Editing a minibinder against an archaeal PIN-like protein

The target is a DUF5615 family PIN-like protein from Archaea, possibly a single domain of it: MTVKFFLDENIPNSSVKALRDMGYEVEHARTAGFKGSSDDEIAKYAKEQKAILVSRDLDFGNILWYPEGSHHGVLIIRLPYDYTADQITKKLKEFVEKIEVENLVGHITILELGRYRMREI

The starting binder has 66 residues: SFEERRLRELRRALPVFERLVAEGQLPQASLDENRAAIAAGSPGEPSREARRAFLLAWFEMDPNEF

Predicted complex (target, then binder):
Amino acid sequence: MTVKFFLDENIPNSSVKALRDMGYEVEHARTAGFKGSSDDEIAKYAKEQKAILVSRDLDFGNILWYPEGSHHGVLIIRLPYDYTADQITKKLKEFVEKIEVENLVGHITILELGRYRMREI
Amino acid sequence: SFEERRLRELRRALPVFERLVAEGQLPQASLDENRAAIAAGSPGEPSREARRAFLLAWFEMDPNEF
């Protein structure tokens, strides 16, 4: 089964091509018509599409706000704030290349420098 | 249930939350809100600030590195 990604506005557009080149179906919030949409609208759409929601916003991982079943999976990018778009895309690409991406389903995952953390939804 | 999950995770994160407050990284008021939710046996409706502070403490717990 091919994993789908939905990228929040705060993920570089270059990440779309990088992930598509690896064979994944990818949408970006800006081009999917969600520019300026609320977090709840974005989360609902990503869930409906059975896509892993990729974002720099920690709030998507907040279990105090999102009950079980709210997400198909969430990948939060927590890299230094001064990282460029190219650096963010490179780290995302490297991470996706190294892991079994199906493991992102049903989890909230935080990618940091040199490690990641996962929590079941 | 959603409430049971929230309370369980609040309790699990509490020691890390307390440490981060003692280190000046999270606000005391947010810890007080989370403690009150635990004591009441209900997560209630915490402020946005308390929810974010909990999330940061929750992710600082790390089963994958330790």

The site includes the target's helix and loop stretch from L58 to P67, strand residues I108, I110 and R115 to R119, and nearby R78 and K98. All structures and binding effects here are computed, not measured in a laboratory. Each design is made from the parent, the best design so far, and every edit is to the binder.

Problem: What do the loop edits D62->T and N64->P do?

Solution: The design is predicted to bind more tightly and becomes the parent. The start has no reliable placement, but now T62 hydrogen-bonds to target R117 and R119, while P64 rests against target R115 and R117. Proline may stiffen the loop, though either edit could be responsible.

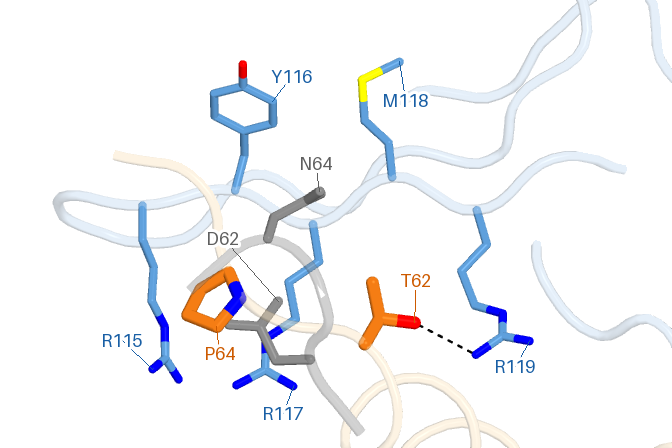
N64->P and D62->T beside target R115 to R119, with old side chains gray, new ones orange and target residues blue. The close-ups each come from a single predicted structure, whose polar contacts are dashed; the description keeps to bonds found in a majority of the models.

Problem: How do R51->H, R52->S and W58->Q fare in helix 3?

Solution: A much weaker binder is expected, with no dependable docking position. In the parent, R51 forms a salt bridge with target D59, R52 touches target L58, and W58 lies against target I63 and R119. Their separate contributions are unclear.

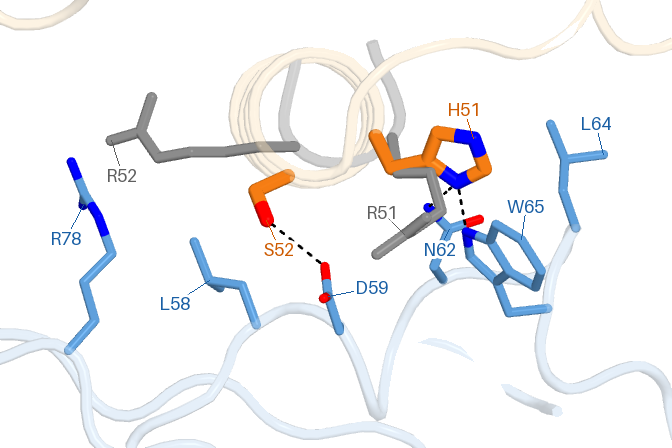
R51->H and R52->S near target L58, D59, W65 and R78.

Problem: What about R52->D and L55->M, also in helix 3?

Solution: Tighter binding is predicted, and both edits stay. Position 52 keeps touching target L58 but trades one like-charge neighbor, target R78, for another, target D59. M55 retains leucine's contacts with target G61 and N62 and loses L58. These contacts do not clearly explain the gain.

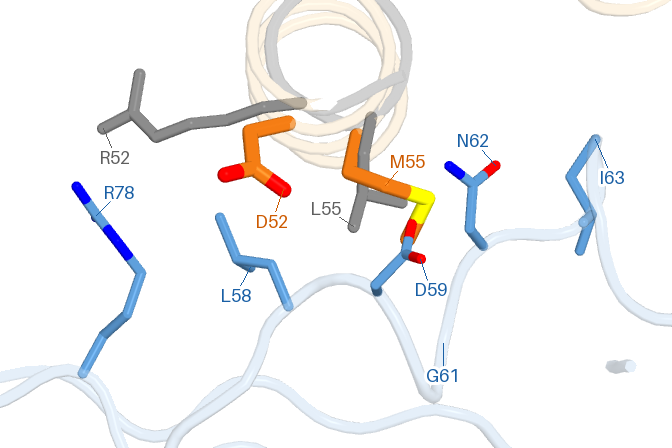
L55->M and R52->D among target L58, D59, G61, N62 and R78.

Problem: What follows from F2->E in helix 1 and E65->R in the tail?

Solution: This is expected to be a stronger binder and takes over as parent. R65 keeps the backbone pairing with target Y116 and adds packing against target M118. E2 only grazes target P67, where phenylalanine covered L64 to P67, while binder R5 gains hydrogen bonds to the backbone of target I63 and L64. Either end could supply the benefit.

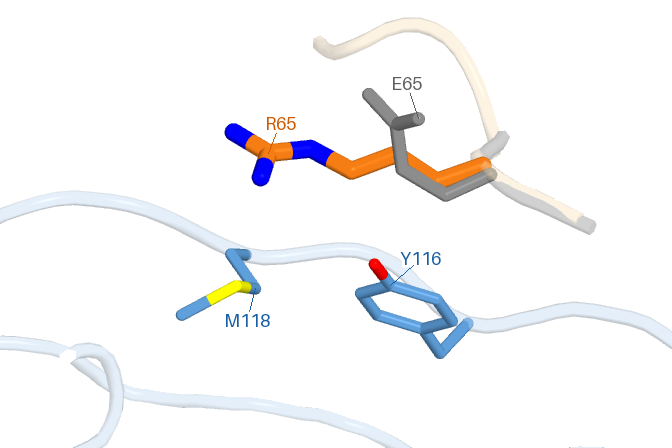
E65->R beside target Y116 and M118.

Problem: What happens with R51->Y and F59->L in helix 3?

Solution: The design is predicted to bind far more weakly and cannot be placed reliably. Tyrosine cannot reproduce the salt bridge to target D59, and leucine offers less surface than the ring that meets target I108, I110 and R117 to R119. Either change might matter in this parent.

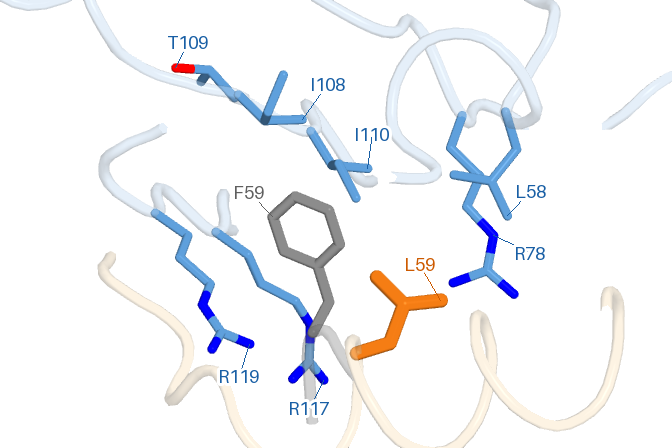
F59->L near target I108, I110, R117 and R119.

Problem: And if R51->Y is paired with W58->Q?

Solution: Predicted binding is much weaker, with no settled position. This parent may not tolerate losing both the bridge to target D59 and tryptophan's broad contact with target I63, I108 and R119.

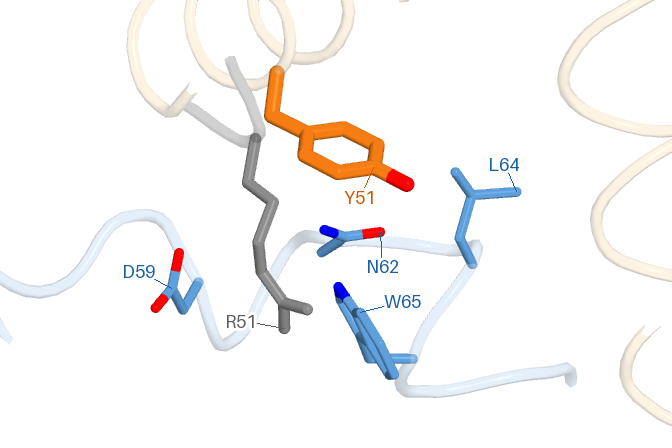
R51->Y beside target D59, N62, L64 and W65.

Problem: What comes of R12->P in helix 1 and F54->D in helix 3?

Solution: A far weaker binder is expected, and its placement is uncertain. R12 sits near the like charge of target R119, but proline probably disturbs the helix. Aspartate puts a charge where F54 covers the hydrophobic target I63 and L64, another plausible cost.

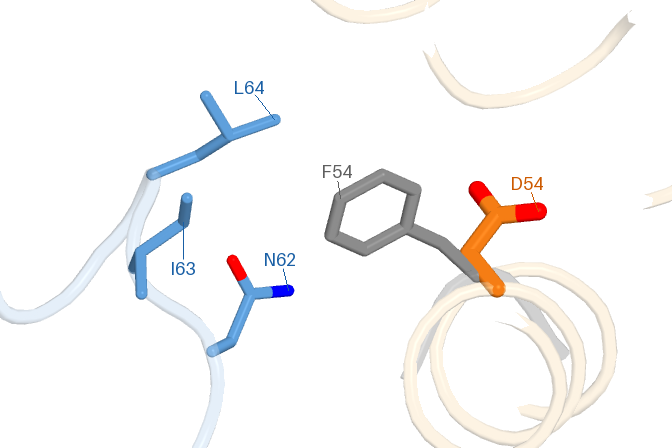
F54->D next to target N62, I63 and L64.

Problem: How does helix 3 take R48->K, R51->Y and W58->Q together?

Solution: The design is predicted to bind much more weakly, and no convincing complex emerges. R48 forms a salt bridge with target D57 in the parent. Lysine preserves that charge but does not rescue the other two edits.

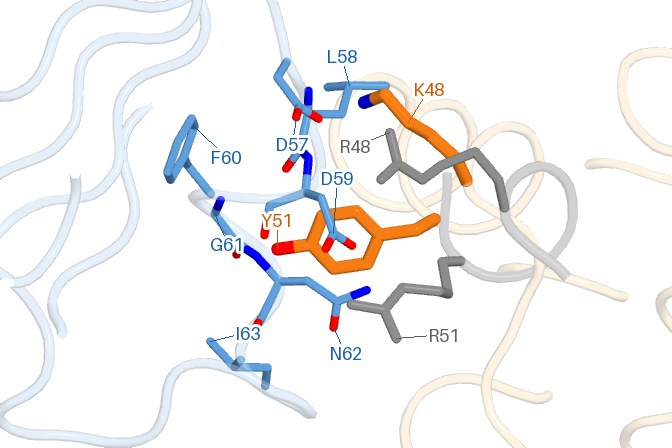
R51->Y and R48->K, laid onto the parent's pose, near target D57 to I63.

Problem: What do just R48->K and W58->Q do?

Solution: Weaker binding is predicted, though the design still docks. K48 bridges to target D57 and D59. Q58 touches target I63 and R119 but loses the I108 contact and the hydrogen bond to R119, and binder T62 also lets go of that arginine. A looser hold on the strand may be the cause.

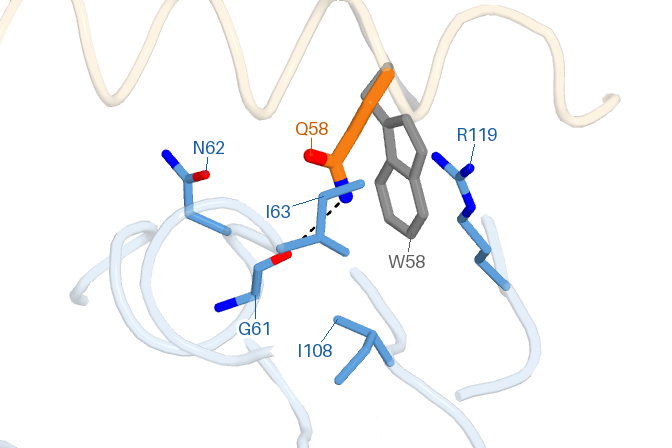
W58->Q among target I63, I108 and R119.

Problem: What about the other pairing, R48->K and R51->Y?

Solution: This is expected to be a much weaker binder. Y51 hydrogen-bonds to the backbone of target G61 and N62 but gives up arginine's contacts with target D59 and W65. K48 reaches target D57 and D59, apparently without compensating.

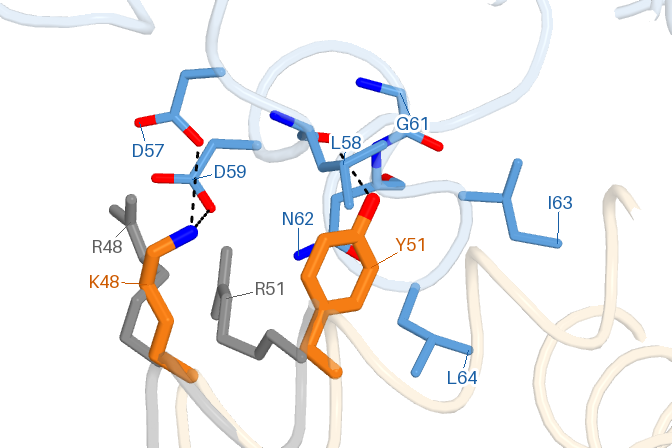
R51->Y and R48->K near target D57, D59, G61 and N62.

Problem: What results from E2->R, W58->M and R65->E, spread along the binder?

Solution: Predicted binding falls sharply, leaving no trustworthy placement. E2 has little contact to lose, so likelier causes are removing the ring against target I63, I108 and R119, or the arginine against target M118.

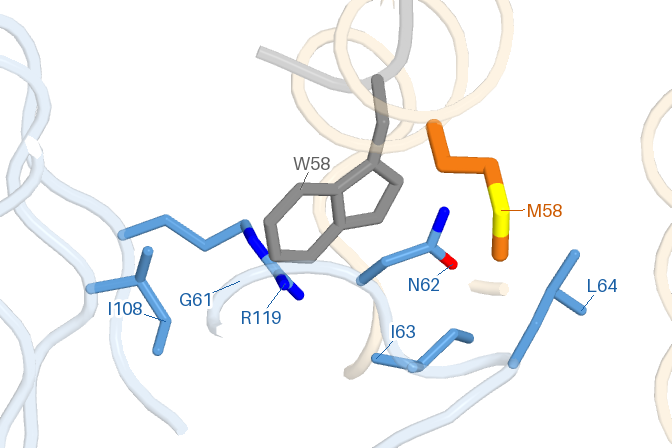
W58->M beside target I63, I108 and R119.

Problem: How do R6->F in helix 1, L56->W in helix 3 and P64->W in the tail fare?

Solution: The design is predicted to bind far more weakly. Both tryptophans reach target E112, but F6 loses arginine's hydrogen bond to the backbone of target L64, and binder R5 loses its bonds to that loop too. The added bulk may shift the binder away from these polar contacts.

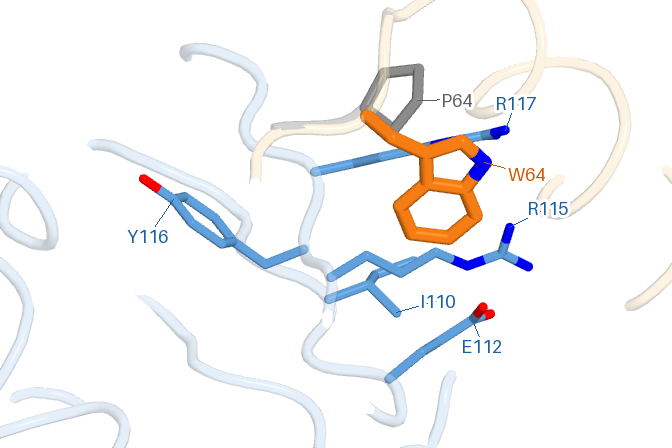
P64->W near target E112, R115, Y116 and R117.

Problem: What is the effect of F59->L and E60->A in helix 3, with F66->L at the tail's end?

Solution: A stronger binder is expected, so all three carry forward. L59 touches target I110, R117 and R119 but loses I108 and M118. A60 gives up a salt bridge to target R117, and L66 keeps the backbone hydrogen bond to target K98 while leaving R115. The contacts are mostly losses and leave the gain unexplained, although binder R12 no longer crowds target R119.

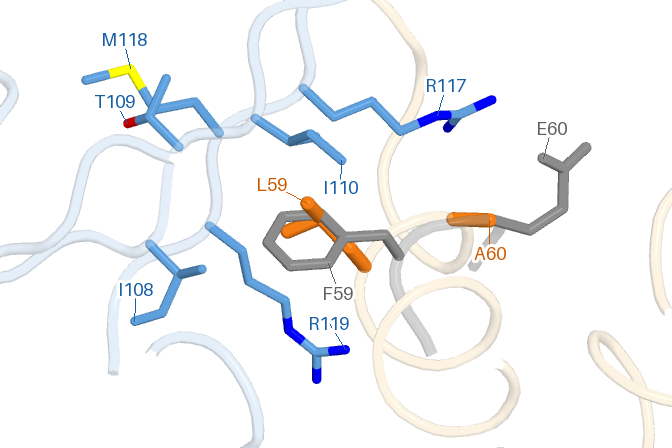
F59->L and E60->A beside target I108, I110 and R117 to R119.

Problem: What do L10->V in helix 1 and P64->F in the tail bring?

Solution: Much weaker binding is predicted. V10 adds contact with target I63, and F64 with target E112 and R115, yet binder R5 again loses its hydrogen bonds to the target backbone. Both aromatic replacements of P64 accompany this loss, suggesting that proline helps position the binder, though neither is tested alone.

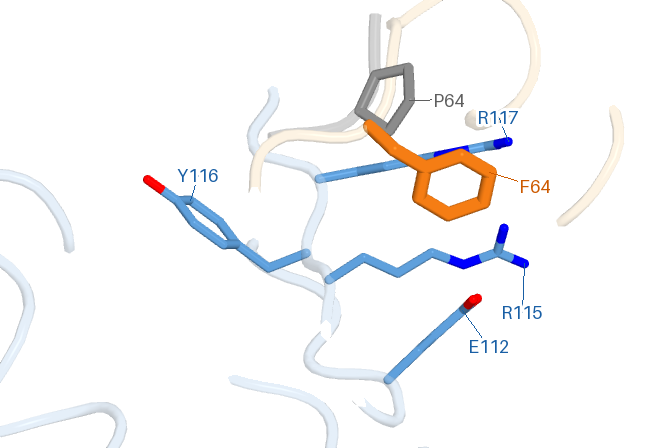
P64->F near target E112, R115 and R117.

Problem: How do A50->L, R51->Y and W58->Q behave in helix 3?

Solution: The design is predicted to bind far more tightly and becomes the parent. Y51 loses the bridge to target D59 but lies against target L64 and W65, while binder R48 takes over that bridge. Q58 exchanges broad packing for hydrogen bonds to the backbone of target G61 and I63, a job that suits an amide. L50 only brushes target L64, where alanine had no steady contact.

R51->Y with W58->Q fared badly in an earlier parent, so context appears decisive. The difference could come from L50, the inherited edits at 59, 60 and 66, or both.

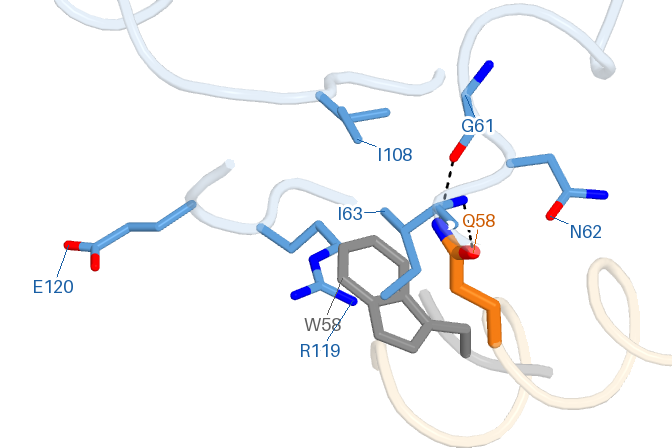
W58->Q among target G61, N62, I63 and R119.

Problem: What happens with R48->K and L59->K in helix 3?

Solution: A much weaker binder is expected, with no reliable docking. In the parent, R48 meets target D59 and W65, and L59 makes a backbone hydrogen bond to target R117. Lysine may fit less well at 48, or be repelled by target R117 at 59.

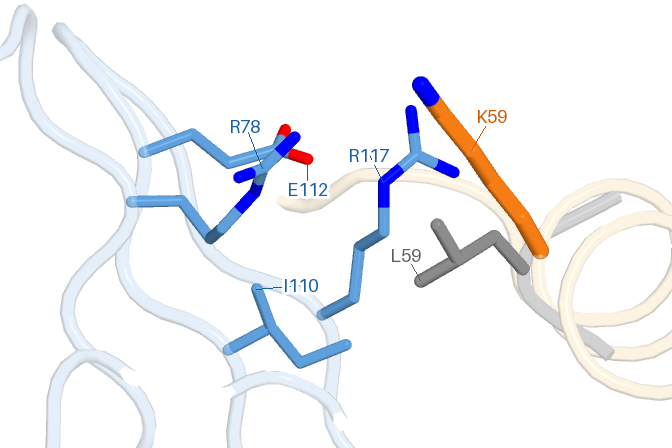
L59->K near target R78, I110, E112 and R117.

The best design overall is the one that adds A50->L, R51->Y and W58->Q, and it is predicted to bind far more tightly than the start: SEEERRLRELRRALPVFERLVAEGQLPQASLDENRAAIAAGSPGEPSRELYDAFMLAQLAMTPPRL

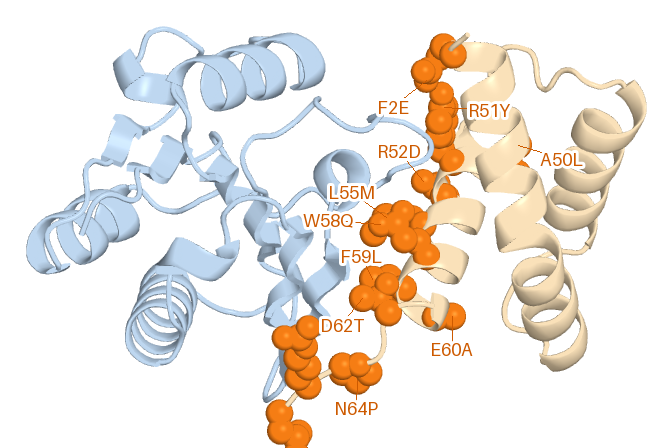
The final complex, with the target pale blue, the binder pale orange and side chains that differ from the start as orange spheres.

The predictions favor a binder that holds both the target's loop and its strand. Around target G61 to W65, they favor hydrophobic and aromatic surface from binder L10, Y51, F54 and M55, with R5 and Q58 hydrogen-bonding to the target backbone and an arginine pairing with target D59. Y51 and Q58 are favored only in their final surroundings, where R48 supplies that arginine. Along target R115 to R119, the preference is for backbone hydrogen bonds involving binder L59, T62 and R65, with a compact proline at 64.

The edits to avoid, each seen only alongside others, are aromatic rings at binder position 64, lysine at 48 or 59, aspartate at 54 and proline at 12. Extra contacts alone do not ensure tighter predicted binding.